# Design review: a minibinder for a Flavobacterium peptidase-domain protein

The target is a peptidase S24/S26A/S26B/S26C domain-containing protein from Flavobacterium.

Target sequence: MELKEIIDLIKKHNITAYEIAKNTLLTEVGINKILNGSSQNPRKSTLKMLEEFLINYPNNGNNITQQNITSNANNLLFSTNVMHVPLVNQYAYAGYMNGFNDPEFIEELPKIPFIVEKEHKGEYMCFEVKGDSMDNGTHESYLERDILLCRNVRRDFWKSKLHIDKWDFVIIDKNSGICVKRIIKHDVENGIITCHSLNDYYEDFDIDLRNVSKIFNIVDIQRKRNRR

Starting binder sequence: SLPSKQVRIMLFIVSIQGLTPQSIADFLFFMRNFRRDPRNLEELTTEELDALKRESIRQENVPNLTIEQLEELYDIYYDVDEVRRRR

Predicted complex (target, then binder):
């Protein structure tokens, strides 16, 4: 977008420099200089921030710009995004298997802080890794006592793709309990997943999704060097 | 003036064709802006909410989705489903 078009849209919709500054990395002073004409050649990055703000600006569900821009990766106001997520440590495994749908049980769990770029919607849980089944000596390993930040996958997506090429999983299974695994095959029609341990000592096995209570994507890890 | 928000949702869903980079881009763009005001989802009928849930699941099958696109799809589904469950 051209600078003039950006200024015209801001003024037309009565958007204040305060509101822009609140939702961008730009300062109110800097924005006022643009709006009053004192800054006539702002940096390209400044124009991009203003453009992204306008593209996502609410107007009763309508887009106020003429552009069809599909990316909104530039909300740069995540200066601190700390999630406090309930932790299922090794001692809480049995309790979680009985209490995962009980809000009082979840509320009593200790919480682990994670710094994230964006807090996505849905249920997050942390799980402490037990055992060595996912340790293959490479950077891809999940080590005993690693704390995994996990995001729940809604059941409606279990009959679609699980995107097994993008994530590893925590699976809450009636028979196997809490499992940290790579899924290497998903038979959607029969509701069967094939679980693979990164440690070659452990054999692959199948899980029937009818026996599965929850599936989580593993999205982040905290690992303490002095706890091994 | 423009049709009601409810009519626009059903027309939008019908207008999305196929499972392509463009179809996911259009769906995510519309839903990102539509969801900036939480009242917009609250005003939809049960049928419209269910149609959005079905479209979210359908778009998940677009080939070569990025993790960022998948995370946004899941956010959209979550918001729509939360409104739907309150009905």
């Amino acid at each position: 977008m051209e600078l003039k078009e950006i200024i015209d849209l801001i003024k037309k919709h009565n958007i204040t420099a305060y509101e822009i500054a609140k939702n961008t990395l730009l300062t109110e002073v800097g924005i006022n200089k643009i709006l009053n004409g004192s800054s006539q050649n702002p940096r390209k990055s400044t124009l991009k921030m203003l453009e992204e703000f306008l593209i996502n600006y609410p107007n009763n569900g309508n887009n106020i710009t003429q552009q069809n821009i599909t990316s909104n990766a530039n909300n740069l106001l995540f200066s601190t995004n700390v999630m406090h997520v309930p932790l299922v440590n090794q001692y809480a495994y049995a309790g979680y298997m009985n209490g995962f749908n009980d809000p009082e049980f979840i509320e009593e769990l200790p919480k682990i802080p994670f710094i994230v770029e964006k807090e996505h919607k849905g249920e997050y849980m942390c799980f402490e890794v037990k055992g060595d089944s996912m340790d293959n000596g490479t950077h891809e390993s999940y080590l005993e006592r690693d704390i995994l930040l996990c995001r729940n996958v809604r059941r409606d997506f279990w009959k679609s793709k699980l995107h097994i090429d993008k994530w590893d999983f925590v699976i809450i299974d009636k028979n196997s309990g809490i499992c940290v695994k790579r899924i290497i095959k998903h038979d959607v029609e029969n509701g069967i997943i094939t679980c693979h341990s990164l440690n070659d000592y452990y054999e692959d096995f199948d899980i029937d999704l009818r026996n599965v209570s929850k599936i989580f994507n593993i999205v982040d890890i905290q690992r303490k060097r002095n706890r091994r | 003036s423009l049709p009601s928000k409810q009519v626009r949702i059903m027309l939008f869903i019908v207008s999305i064709q196929g499972l392509t980079p463009q179809s996911i881009a259009d769906f995510l763009f519309f839903m990102r802006n539509f969801r900036r005001d939480p009242r917009n989802l609250e005003e939809l009928t049960t049928e419209e909410l269910d149609a959005l849930k079905r479209e979210s699941i359908r778009q998940e099958n677009v080939p070569n989705l990025t993790i960022e696109q998948l995370e946004e799809l899941y956010d959209i589904y979550y918001d729509v489903d939360e409104v739907r469950r309150r009905r």

All structures and outcomes here are computed predictions, and none has been measured in an experiment.

1. The first round changes the starting binder from Y to D at position 77. Y77, in helix 5, lies against target R154, D156 and F157 and hydrogen-bonds to D156. This substitution is predicted to weaken binding greatly, and the starting design is kept. The variant cannot be placed reliably on the target, so its contacts are unknown. It probably suffers from losing the ring and from bringing a negative charge beside target D156.

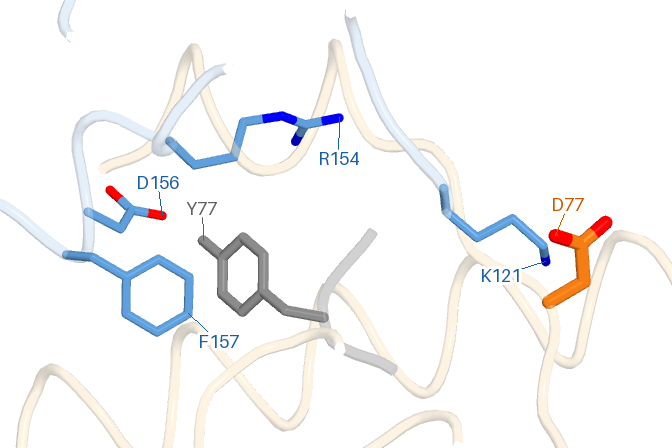
Y to D at position 77, with the old side chain gray, the new one orange and target K121, R154, D156 and F157 blue. Dashes in these pictures mark polar contacts in a single prediction; the discussion ignores those that don't recur across predictions.

2. This round combines R to M at position 36, D to Q at position 37 and D to W at position 79. Binder R36 touches target N56, D37 has no stable partner, and D79 forms a salt bridge with target K121. The predicted effect on binding is roughly neutral, and the set is not adopted. M36 still meets N56, while Q37 and W79 make no lasting contact. The binder shifts, bringing its L73 onto target F157 and its E71 off target H120. The D79 salt bridge appears dispensable, at least in this combination.

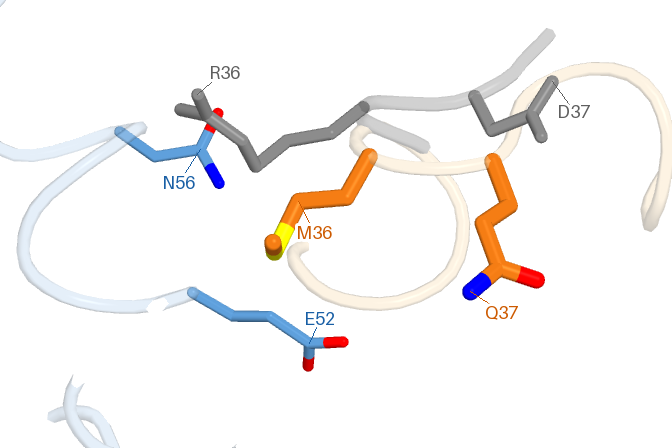
R to M at position 36 and D to Q at position 37, with target E52 and N56.

3. The substitution is R to D at position 85, where the binder's arginine sits near the like charge of target R154. It would seem to leave predicted affinity about where it was, so R85 stays. D85 only grazes R154, which may be why reversing the charge brings no benefit.

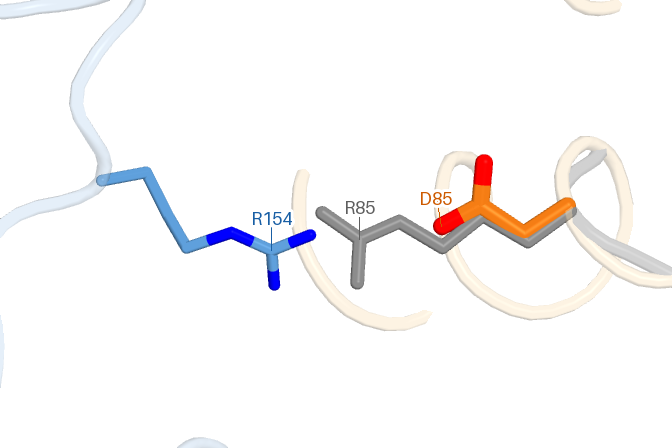
R to D at position 85, with target R154.

4. In helix 2, R to G at position 35 removes a positive charge close to target K121. The substitution sharply weakens modelled binding and is dropped. G35 has no stable target contact, and as the binder shifts, its E71 leaves target H120 and its D75 stops packing there. Glycine may destabilize the helix, outweighing any relief from charge repulsion.

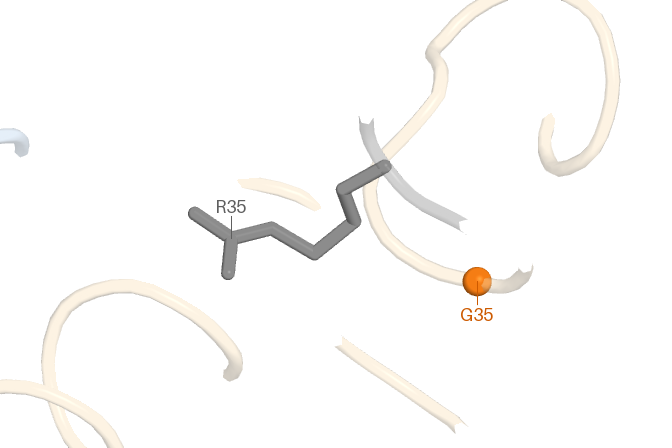
R to G at position 35, with no target residue near enough to be drawn.

5. In helix 4, K to F at position 53 replaces a lysine that only brushes target D156. The computed effect on binding is strongly detrimental, and K53 stays. No reliable binding arrangement emerges. A hydrophobic ring may be a poor neighbor for the acidic D156, but so faint an original contact does not explain so large a loss.

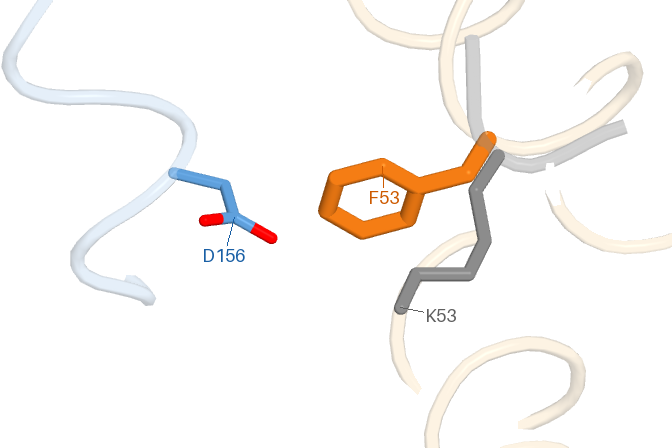
K to F at position 53, with target D156.

6. D to E at position 81 lengthens a binder side chain that forms a salt bridge with target R154. This appears to leave predicted affinity lower, so the starting design remains the best design so far. The binder shifts, and E81 hardly reaches R154. Since the charge is unchanged, the salt bridge likely depends on where the shorter aspartate holds its carboxylate.

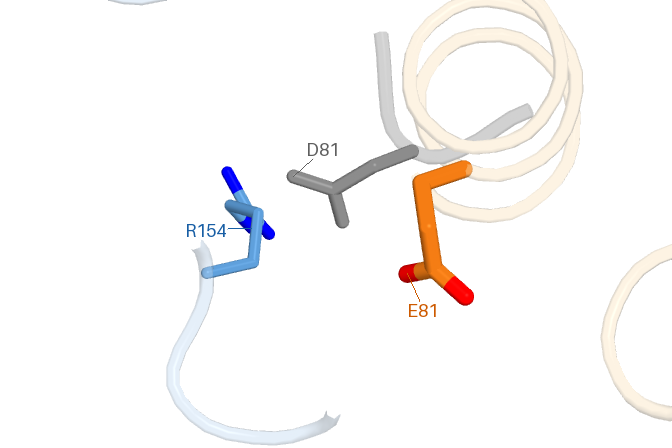
D to E at position 81, with target R154.

7. This round makes I to Y at position 57, N to Q at position 61 and D to T at position 75. Binder I57 rests on target F157, and N61 lightly touches target S160 and K161. Binder D75 hydrogen-bonds to target H120 and the K121 backbone and forms a salt bridge with R151. Together the substitutions weaken predicted binding and are dropped. The binder docks differently, with Y57 against target K130, G131, S133 and Y202, Q61 skimming target K181 and Y202, and T75 unengaged. Losing the D75 network could favor this move, but no single substitution can be blamed.

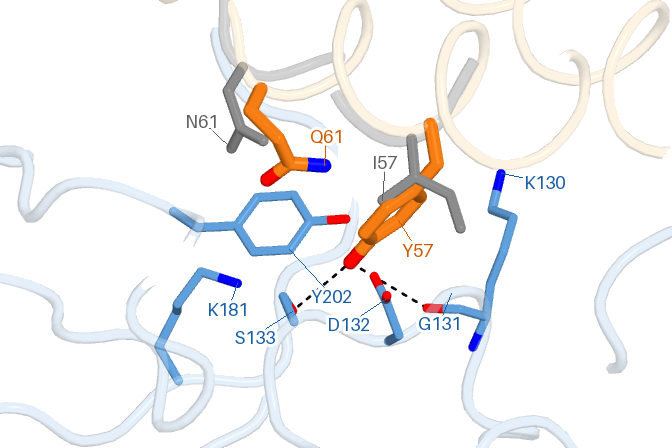
I to Y at position 57 and N to Q at position 61, with target K130, G131, S133, K181 and Y202.

8. E to S at position 60 shortens a binder residue that lies against target F157 and H163 and hydrogen-bonds to target S160 and H163. The predicted effect on binding is strongly favorable, and this becomes the best design so far. In a shifted pose, the serine still touches F157, and a backbone hydrogen bond links it to H163. A small, neutral side chain probably lets helix 4 settle here without the cost of partly burying a charge.

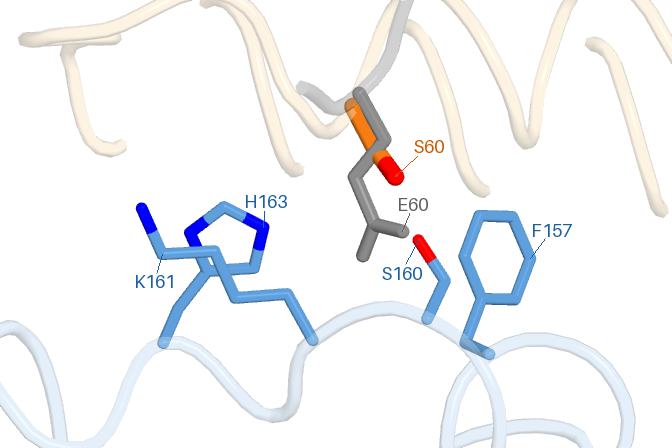
E to S at position 60, with target F157, S160, K161 and H163.

9. With binder S60 carried forward, I to V at position 57 trims a side chain that now rests on target D156 and F157. Modelled affinity would seem to stay about where it was, and I57 is retained. V57 keeps both contacts, although binder N61 loses a hydrogen bond to target S160. Either branched hydrophobic residue apparently covers this surface adequately.

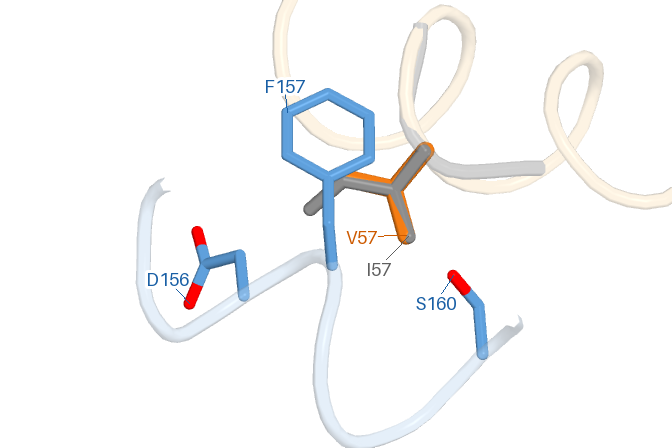
I to V at position 57, with target D156, F157 and S160.

10. This round combines L to H at position 65, L to F at position 70 and D to E at position 75. Binder L65 has a backbone hydrogen bond with target K166, L70 nestles against target H163, K166 and W167, and D75 engages target H120, K121 and R151. The substitutions greatly weaken predicted binding and are not kept. In a shifted pose, H65 hydrogen-bonds to target H163, F70 meets target F157 and H163, and E75 pairs with target K118. Binder E71 leaves H120 and takes over the R151 salt bridge. The larger side chains may push the binder out of register, though their effects cannot be separated.

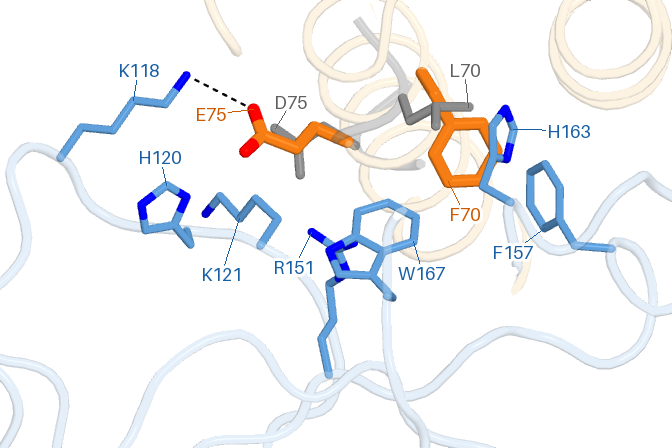
D to E at position 75 and L to F at position 70, with target K118, H120, R151, F157, H163 and W167.

11. The substitutions are E to T at position 71, D to N at position 75 and R to Y at position 85. Binder E71 and D75 both bond with target H120 and R151, while R85 lies near target R154. The computed effect on binding is strongly detrimental, and none is kept. T71 only brushes target R151 and W167, and Y85 finds no steady partner. As the binder shifts, N75 touches target E119 and keeps the hydrogen bond to the target's K121 backbone, but cannot form the R151 salt bridge. Removing two acids beside that arginine plausibly contributes to the loss.

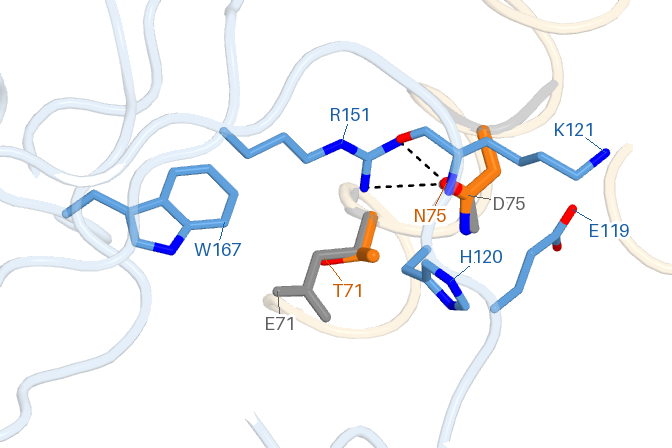
D to N at position 75 and E to T at position 71, with target E119, H120, K121, R151 and W167.

12. This round makes Y to V at position 77, Y to T at position 78 and D to Y at position 79. Binder Y77 covers target R154, D156 and F157, Y78 lies on target K121, G122 and R154, and D79 pairs with K121. The set appears to leave predicted affinity far lower and is dropped. V77 keeps R154 and F157 but loses D156, T78 scarcely reaches R154, and Y79 has no stable contact in the shifted pose. The short, beta-branched residues at 77 and 78 likely cover too little surface and suit a helix less well.

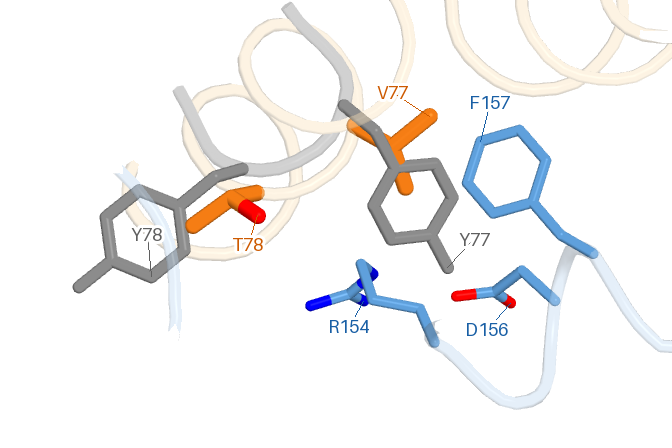
Y to V at position 77 and Y to T at position 78, with target R154, D156 and F157.

13. This round combines F to D at position 12, L to I at position 70 and Y to E at position 78. Binder F12, in helix 1, has no stable contact, L70 meets target H163, K166 and W167, and Y78 meets target K121, G122 and R154. These substitutions strengthen predicted binding, and all three enter the best design so far. D12 touches target L9, forms a salt bridge with K12 and hydrogen-bonds to H13. I70 and E78 keep the old partners, and E78 adds a salt bridge to R154. Binder L2 and K5 gain contacts with target P58 and H13 respectively, while binder E71 leaves target H120. Closer engagement of helix 1 and the new charge pairs probably help, but no substitution is tested alone.

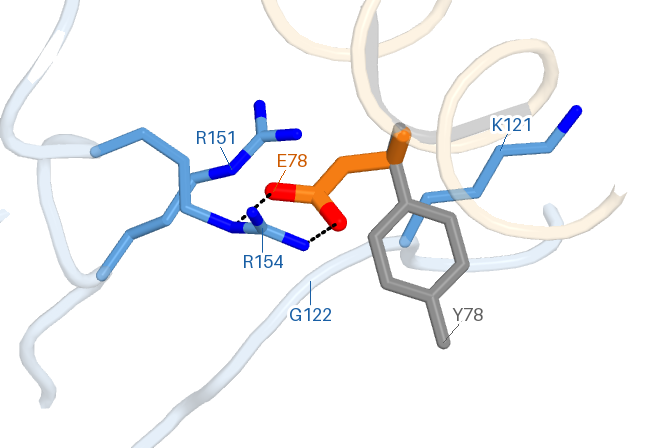
Y to E at position 78, with target K121, G122, R151 and R154.

14. I to L at position 16 reshapes a binder side chain that sits against target M1, E5 and L9. The modelled effect on binding is about neutral, and I16 stays. L16 keeps E5 and L9 but loses M1, and binder E71 comes off target W167. Those two lost contacts seem to matter little here.

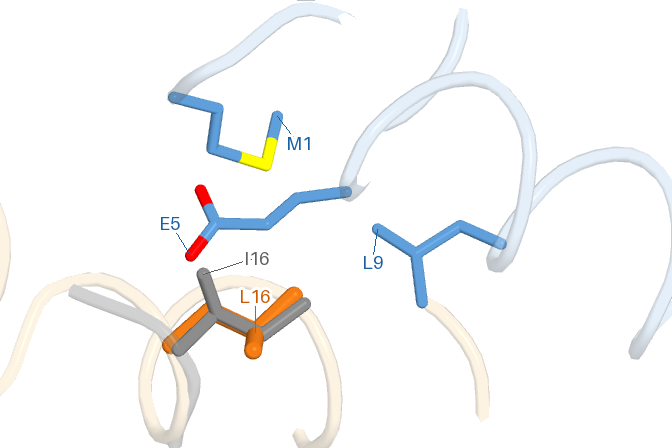
I to L at position 16, with target M1, E5 and L9.

15. The substitutions are I to Y at position 9, I to Y at position 67 and Y to L at position 77. Binder I9 fits against target H13, L54 and Y57, I67 against target K166 and W167, and Y77 against target R154, D156 and F157. It would seem that they leave predicted affinity lower, and they are not adopted. Y9 has no lasting contact in the shifted pose, and binder L2 and K5 release target P58 and H13. Y67 keeps its partners and adds a hydrogen bond to the K166 backbone, while L77 keeps its packing without the D156 hydrogen bond. That lost bond and a loosened helix 1 may both contribute.

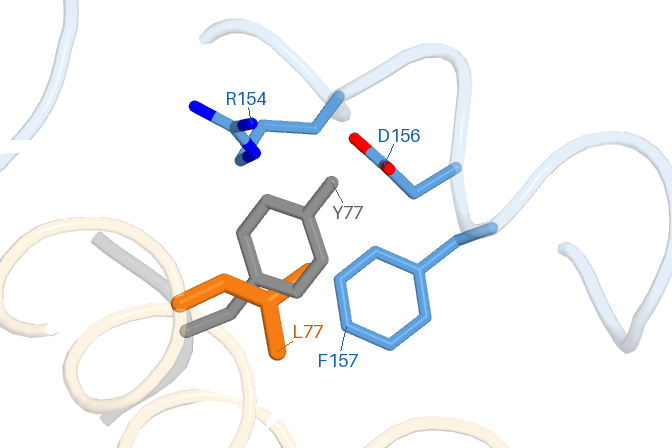
Y to L at position 77, with target R154, D156 and F157.

The best design overall comes from round 13 and is predicted to bind far better than the start, with a confidently modelled interface. It carries F to D at position 12, E to S at position 60, L to I at position 70 and Y to E at position 78.

Final binder sequence: SLPSKQVRIMLDIVSIQGLTPQSIADFLFFMRNFRRDPRNLEELTTEELDALKRESIRQSNVPNLTIEQIEELYDIYEDVDEVRRRR

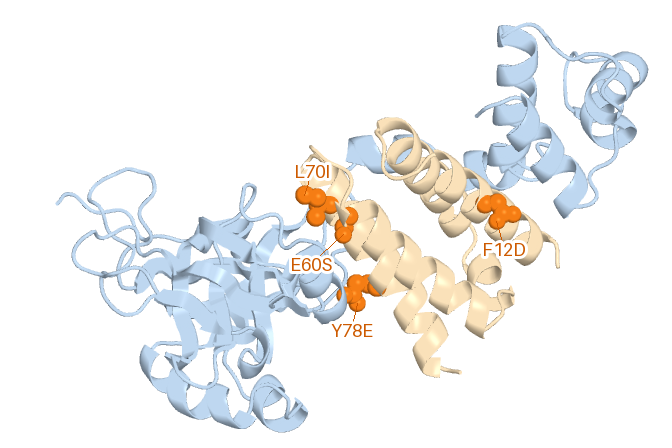
The final complex, with the target pale blue, the binder pale orange and the side chains that differ from the start as orange spheres.

The predictions favor a binder whose helix 5 offers acids to target K121, R151 and R154, and aromatic rings, Y74 and Y77, to target F157. Placement matters along with charge: position 81 prefers aspartate to glutamate, and every variant replacing D75 fares worse, though always alongside other substitutions. Glutamate fits at 78, while positions 79 and 85 look more tolerant.

Around target F157, H163, K166 and W167, the favored design has aliphatic residues at binder positions 57, 67 and 70 and a small, neutral serine at 60, the only gain traced to a single substitution. Helix 1 covers a further patch, with binder D12 facing target K12 and H13, and binder I9, I13 and I16 spread over target M1, L9, L54, I55 and Y57.

The predictions argue against aspartate at binder position 77, glycine at 35 and phenylalanine at 53, even though the original residues at 35 and 53 hardly engage the target. On the weaker evidence of combined substitutions, they also discourage bulky rings at 9, 57 and 70 and short, branched side chains at 77 and 78.